# How a nanobody's loops meet a DUF3876 protein

The starting design is a 115-residue nanobody (VHH) with no reliable placement on its target, a DUF3876 domain-containing protein from Saprospirales. All structures and outcomes here are computed predictions that have not been checked by experiment.

Target sequence: MKTKWSLAFLTVLVLTLTACHDYFDYDDLAFVGAWESNKYYVEVYEDGYGYYQKRHRPGVECEVRIKKRKIVFDWPGGRKAFCIDAPPSIEINTGEVFMILDGRKFYRL

Starting nanobody: QLQLVESGGGLVQAGGSMRLSCAASRNVLFYTMGWHRQAPGKQRELVAKIYDGSTDYADSVKGRFTISRDNTKNTVYLQMNSLKVEDTAVYYCAAEHPRGGVEYWGQGTQVTVSS

Computed backbone of the complex, before any changes:
């Protein structure tokens, strides 16, 4: 009994050890839109669905969940979670809207 | 927004070569990049396009023109060989995001081929 619970805790701990940096609260609607980076293209819809595409791969329709420190794209056969290093904001020099996921800058289309 | 700046145009004699460059203000990896041209009194036409290494050319330029890209410089090139007087046009760089529904254009560069 205790061993099974210990293994479950270790599994959860490993997943949380890959978790993101702390950040301030933000409005989930700010993530709505189409976003591109040098490796990923993503879409986030108001209804909780979206689109995920890694470079050189076909994209997939997915469910999108926005958590305190993560945005997660979930589809049959896979999942991609990004740490939210910076939520959507305006880049001062260009006026462009961007966010930073897993240390990578995404620009809103 | 995404900015495209063409360069490399000018005057060249028929049979000559010229290379056009299109510098993008940020990465364009998910864009179909293309060169279009517009001769005086004619409609703008596609010359060449490139997406993820796959290329396509207008029949009038196949074998003479080569589109390529350097992703480290966010730059797309059009190498034009065996130039003909009928290649004279303003050449425009374009970026189209197939899924995102956006399209960006440069200001154009003049290419003049003299006989």
């Amino acid at each position: 009994m205790k061993t099974k619970w210990s293994l479950a805790f270790l599994t959860v701990l490993v997943l949380t050890l890959t978790a993101c940096h702390d950040y301030f609260d933000y409005d989930d609607l700010a993530f709505v839109g189409a976003w591109e980076s040098n490796k990923y293209y993503v879409e986030v819809y108001e209804d909780g669905y979206g689109y995920y595409q890694k470079r050189h791969r076909p994209g997939v329709e997915c469910e999108v969940r926005i958590k305190k420190r993560k945005i997660v794209f979930d589809w049959p056969g896979g999942r991609k979670a990004f740490c939210i290093d910076a939520p959507p904001s305006i880049e001062i020099n260009t006026g462009e809207v961007f966010m930073i996921l897993d240390g990578r800058k995404f620009y809103r289309l | 927004q995404l900015q495209l700046v063409e360069s490399g145009g000018g005057l060249v004699q028929a049979g000559g070569s010229m290379r056009l460059s299109c510098a993008a203000s940020r990465n364009v990896l998910f864009y179909t990049m293309g060169w279009h041209r517009q001769a005086p009194g004619k409609q703008r036409e596609l010359v060449a396009k490139i997406y993820d290494g796959s290329t396509d050319y207008a029949d009038s330029v196949k074998g003479r023109f080569t589109i390529s890209r350097d992703n480290t410089k966010n730059t797309v090139y059009l190498q034009m060989n065996s130039l003909k007087v009928e290649d004279t046009a303003v050449y425009y760089c374009a970026a189209e995001h197939p899924r995102g529904g956006v399209e960006y254009w440069g200001q154009g560069t003049q290419v003049t081929v003299s006989s």

Numbering is sequential along each chain, with no antibody scheme. Each design makes one substitution in the best design so far, and only improvements carry forward.

## Charge and shape across the three loops

D to E at position 52 lengthens a CDR2 acid that has no dependable contacts to read. Taken alone, this variant is predicted to bind about as tightly as the start. Its placement stays uncertain, and D52 remains.

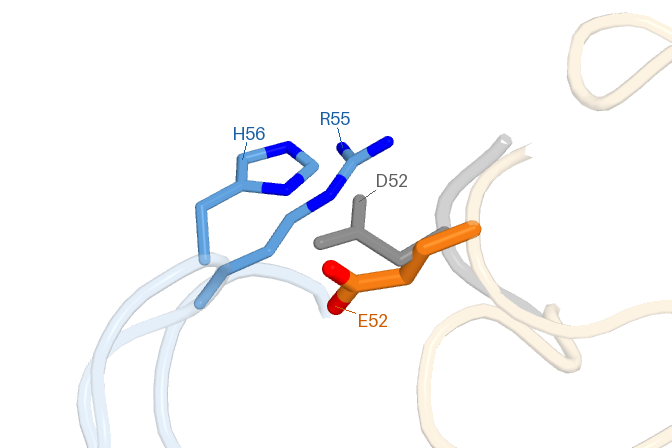
D to E at position 52, with the old side chain gray, the new one orange, and target R55 and H56 blue. The close-ups each come from a single predicted structure, whose polar contacts are dashed; the text goes by what most predictions agree on, which may be fewer bonds.

R to V at position 26 replaces a long, positive CDR1 side chain, its partners unknown, with a short hydrophobic one. If tested, it should come out behind the start. Neither design settles on the target, so contacts cannot say why.

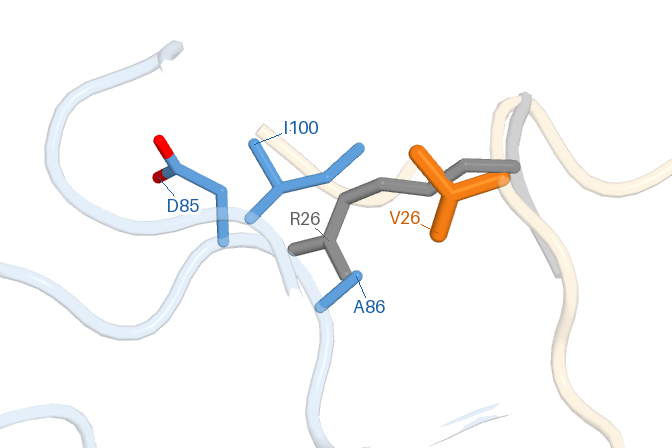
R to V at position 26, overlaid near target D85, A86 and I100.

R to G at position 26 removes that side chain altogether: likely a poorer binder than the start, by prediction. The placement is again unresolved, but the two results together suggest that arginine's charge or reach is useful.

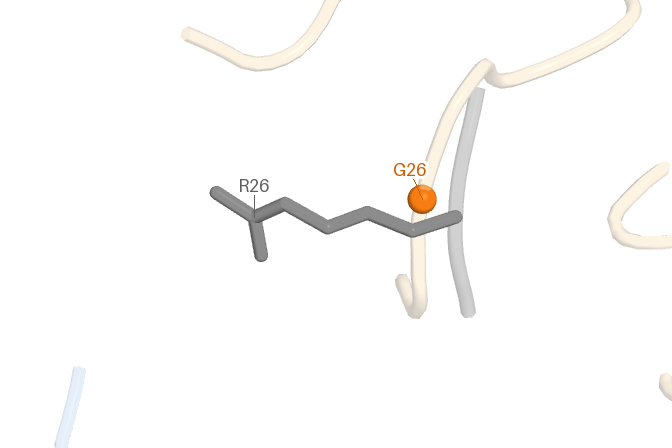
R to G at position 26, overlaid, with no target residue close enough to draw.

R to Y at position 99 exchanges a CDR3 arginine, also without assignable contacts, for a neutral aromatic. This variant may well bind less tightly than the start, as modelled. Lost charge is a possible cause, though no reliable structure supports it.

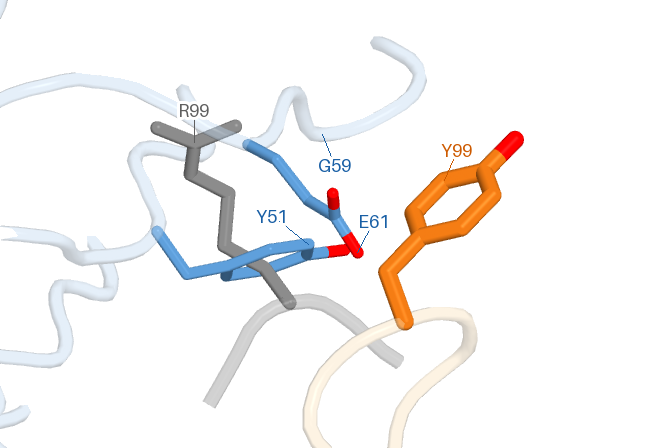
R to Y at position 99, overlaid near target Y51, G59 and E61.

L to R at position 29 puts a charge in place of a CDR1 leucine whose surroundings are uncertain. In a test, it is expected to trail the start. It finds no settled position either, leaving the reason open.

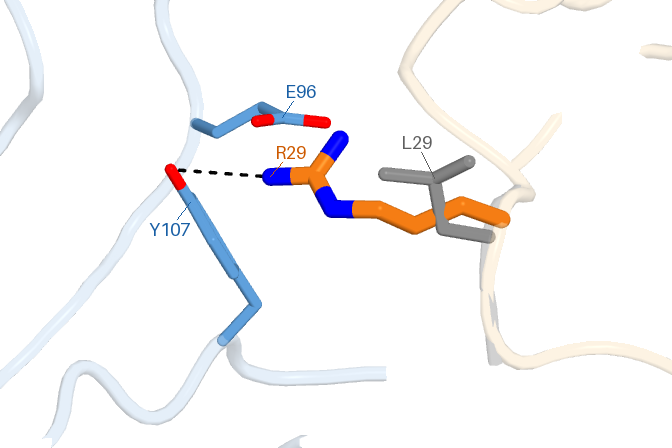
L to R at position 29, overlaid near target E96 and Y107.

P to I at position 98 replaces a CDR3 proline with no established partner. The prediction: likely a far better binder than the start. The nanobody now takes a definite position, although I98 only grazes target Q53. Proline restricts the backbone and lacks an amide hydrogen, so the gain probably comes from a change in loop shape. I98 carries forward.

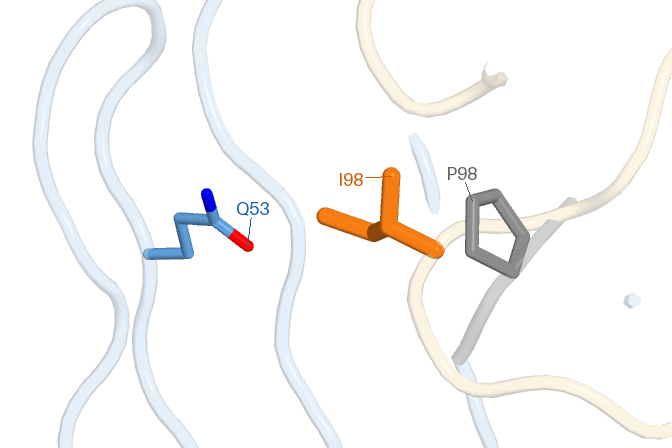
P to I at position 98, beside target Q53.

## CDR1 and CDR2 around target E36, N38 and Q53 to H56

Y to N at position 51 shrinks a CDR2 residue that hydrogen-bonds to target Q53. On its own, this variant is predicted to bind about as tightly as the best design so far. N51 makes no lasting target contact, suggesting that the bond contributes little. The binder keeps its tyrosine.

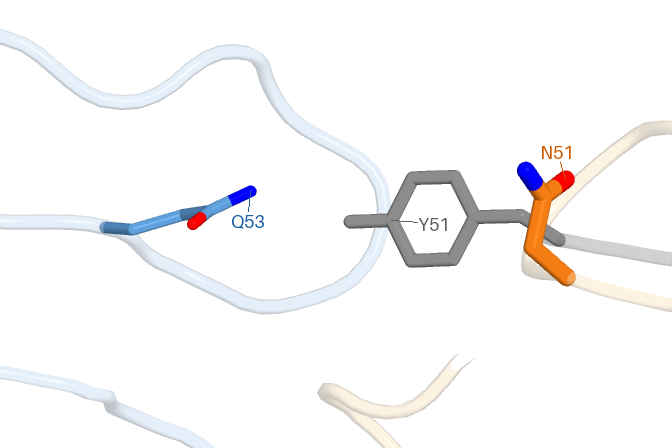
Y to N at binder position 51, beside target Q53.

L to H at position 29 replaces a leucine that now rests against target N38. If tested, it should come out ahead of the best design so far. H29 keeps that contact and also lies against target R55, hydrogen-bonding to it, while binder N27 gains contact with target N38. A compact polar ring plausibly suits these polar loops, where the earlier arginine might have been repelled by R55. H29 carries forward alongside I98.

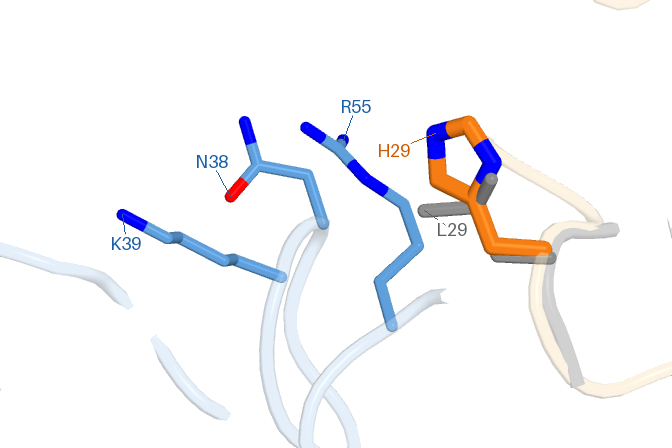
L to H at position 29, among target N38, K39 and R55.

Y to A at position 31 removes a CDR1 ring that leans on target E36 and hydrogen-bonds to it. The computed verdict: likely a far poorer binder than the best design so far. The complex loses its defined arrangement, presumably because a methyl group replaces neither interaction.

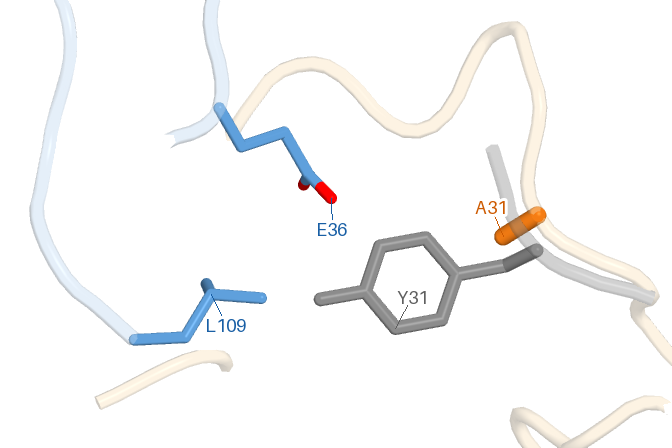
Y to A at position 31, overlaid near target E36 and L109.

Y to I at position 31 offers target E36 a branched hydrocarbon in place of that same tyrosine. Taken alone, it is predicted to bind far less tightly than the best design so far. No reliable placement survives. Hydrophobic bulk is apparently insufficient beside a carboxylate, which can accept a hydrogen bond from tyrosine's hydroxyl.

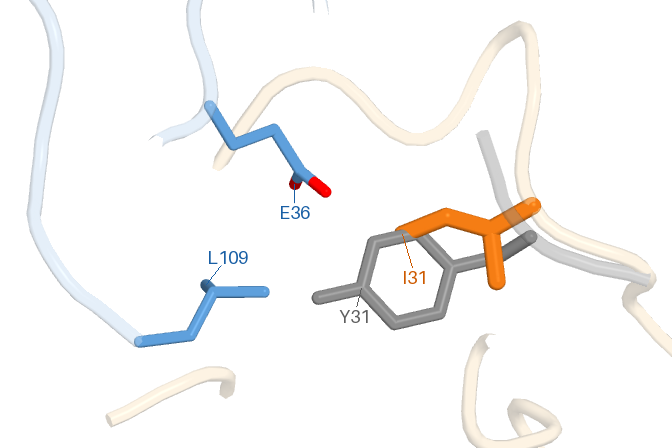
Y to I at position 31, overlaid near target E36 and L109.

N to H at position 27 changes the CDR1 asparagine lying against target N38. Put to a test, it should fall behind the best design so far. Yet H27 touches target E36, S37 and N38 and hydrogen-bonds to the backbone of the latter two. These contacts do not explain the loss, a reminder that touching more need not help.

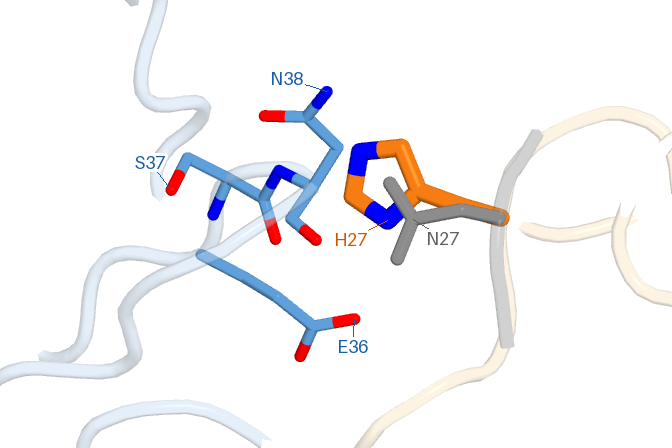
N to H at position 27, with target E36, S37 and N38.

N to Y at position 27 brings a larger ring to the same contact with target N38: likely a poorer binder than the best design so far, as computed. Y27 still meets only N38, so its bulk seems to buy nothing.

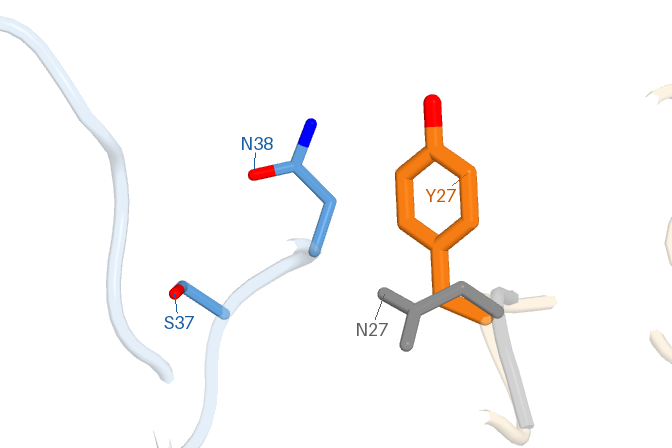
N to Y at position 27, with target S37 and N38.

D to N at position 52 neutralizes the aspartate that now touches and hydrogen-bonds to target H56. By itself, this change is predicted to leave binding far weaker than in the best design so far. The placement becomes uncertain. Since size hardly changes, the carboxylate probably matters. That fits the level result with glutamate, although that comparison involves poorly placed designs.

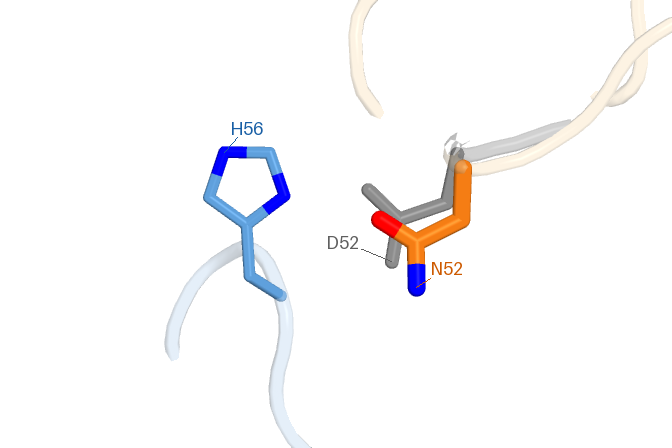
D to N at position 52, overlaid beside target H56.

F to P at position 30 replaces a CDR1 ring nestled among target E36, K39, Y40, Y41, Q53, K54 and R55. If tested, it should land far behind the best design so far. The nanobody no longer docks convincingly. F30 looks like the central anchor, though proline may also distort the loop, and this design cannot separate the two effects.

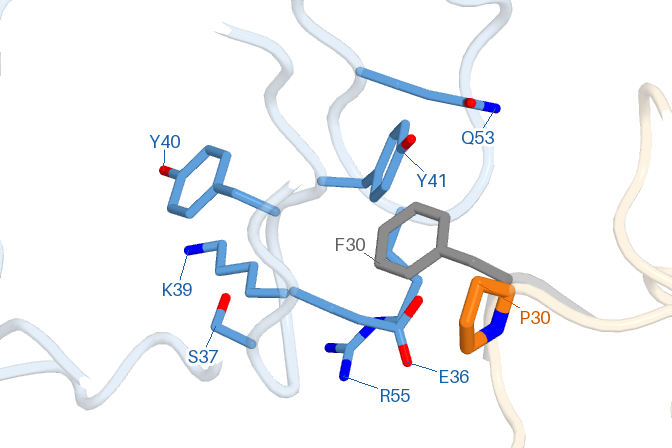
F to P at position 30, overlaid among target E36, K39, Y40, Y41, Q53 and R55.

## CDR3 on the target's strands, CDR1 on its loops

G to A at position 100 adds a methyl to a CDR3 residue with no persistent target contact. The prediction: likely a better binder than the best design so far. A100 only brushes target Y41 and L109, but binder R99 gains packing against target E43 and a hydrogen bond to target Y45. Binder D52 loses its packing against target H56 while keeping the hydrogen bond. Alanine is less flexible than glycine and may steady the loop, positioning R99. A100 carries forward with H29 and I98.

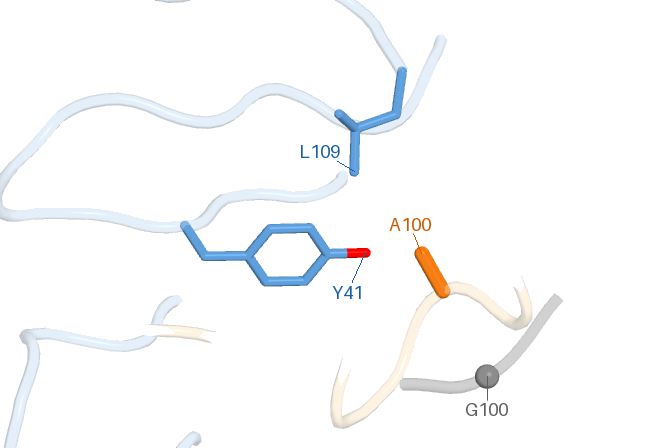
G to A at position 100, overlaid near target Y41 and L109.

R to Y at position 99, in this background, replaces an arginine that lies against target Y41, E43 and Y51, forms a salt bridge with E43 and hydrogen-bonds to Y45. Taken alone, the variant is expected to bind far less tightly than the best design so far. Its placement is unreliable, probably because tyrosine cannot reproduce the charge pairing.

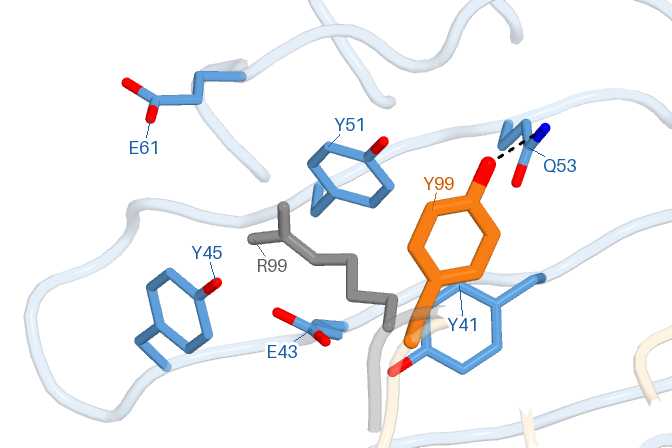
R to Y at position 99, among target Y41, E43, Y45 and Y51.

H to Q at position 29 swaps the ring that touches and hydrogen-bonds to target R55 for a flexible amide. If tested, it should come out level with the best design so far. Q29 rests against target N38 and R55 without that bond. Binder D52 regains packing against target H56, while binder F30 loses contact with target E36. These shifts may offset each other, and H29 stays.

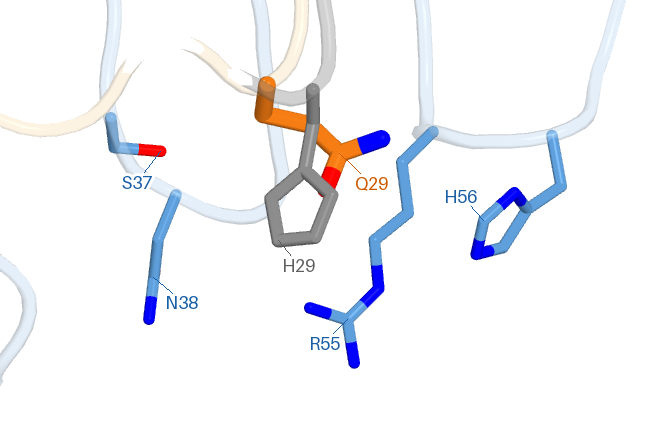
H to Q at position 29, with target S37, N38, R55 and H56.

N to M at position 27 replaces the amide touching target N38 with a longer, nonpolar chain: likely a poorer binder than the best design so far, as modelled. M27 keeps that contact and adds none. Together with histidine and tyrosine, it suggests that this spot prefers something small and polar.

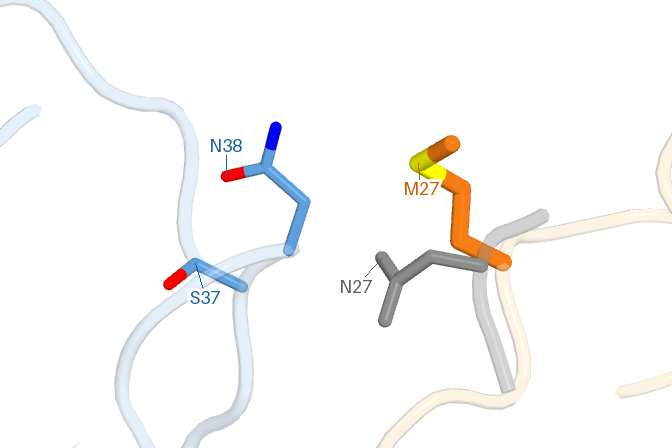
N to M at position 27, with target S37 and N38.

R to W at position 99 puts a bulky indole where arginine pairs with target E43 amid target Y41, Y45 and Y51. On its own, this variant is predicted to bind far less tightly than the best design so far. It has no dependable placement. As with tyrosine, aromatic surface seems unable to stand in for a positive charge.

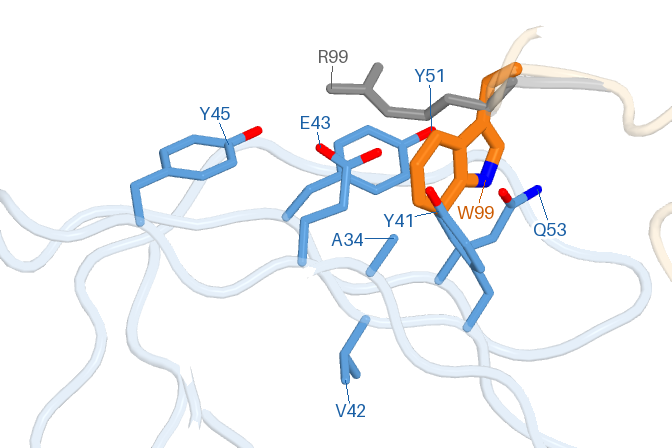
R to W at position 99, overlaid among target Y41, E43, Y45 and Y51.

## The whole interface

The best design overall combines L to H at position 29, P to I at position 98 and G to A at position 100. It is predicted to bind far better than the start, with a confidently modelled interface.

Final nanobody: QLQLVESGGGLVQAGGSMRLSCAASRNVHFYTMGWHRQAPGKQRELVAKIYDGSTDYADSVKGRFTISRDNTKNTVYLQMNSLKVEDTAVYYCAAEHIRAGVEYWGQGTQVTVSS

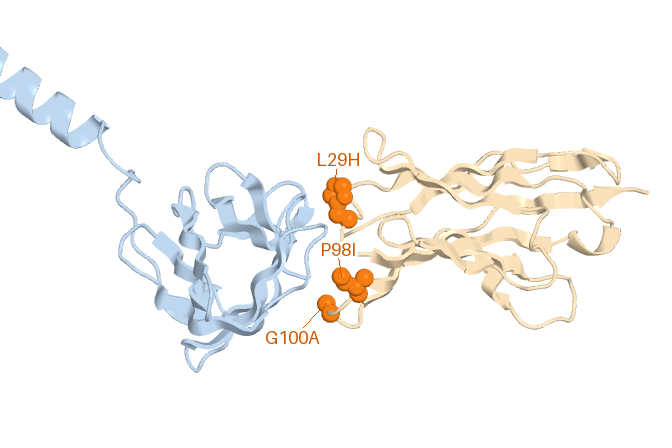
The whole final complex, with the target pale blue, the binder pale orange and side chains that differ from the start as orange spheres.

The predictions favor an interface carried by binder positions 30, 31, 52 and 99. Position 30 wants a phenylalanine ring among the target residues around Y41 and Q53, and position 31 a tyrosine bonding to target E36. Position 52 wants an acid facing target H56, and position 99 an arginine paired with target E43 amid the target's tyrosines.

Around that core, they favor arginine at 26, which in the final complex forms a salt bridge with target E96 and rests on target Y107, asparagine at 27, and histidine or glutamine at 29. Isoleucine at 98 and alanine at 100 help with little direct contact, probably by shaping CDR3, while binder position 51 accepts tyrosine or asparagine. Binder H97 hydrogen-bonds to target E36 and touches target Y41, and the backbone of binder Q1 bonds to target E96, but no design tests their importance.

The predictions argue against proline at 30 or 98, aliphatic replacements at 31, larger side chains at 27, arginine at 29, and removing the charge at 26, 52 or 99.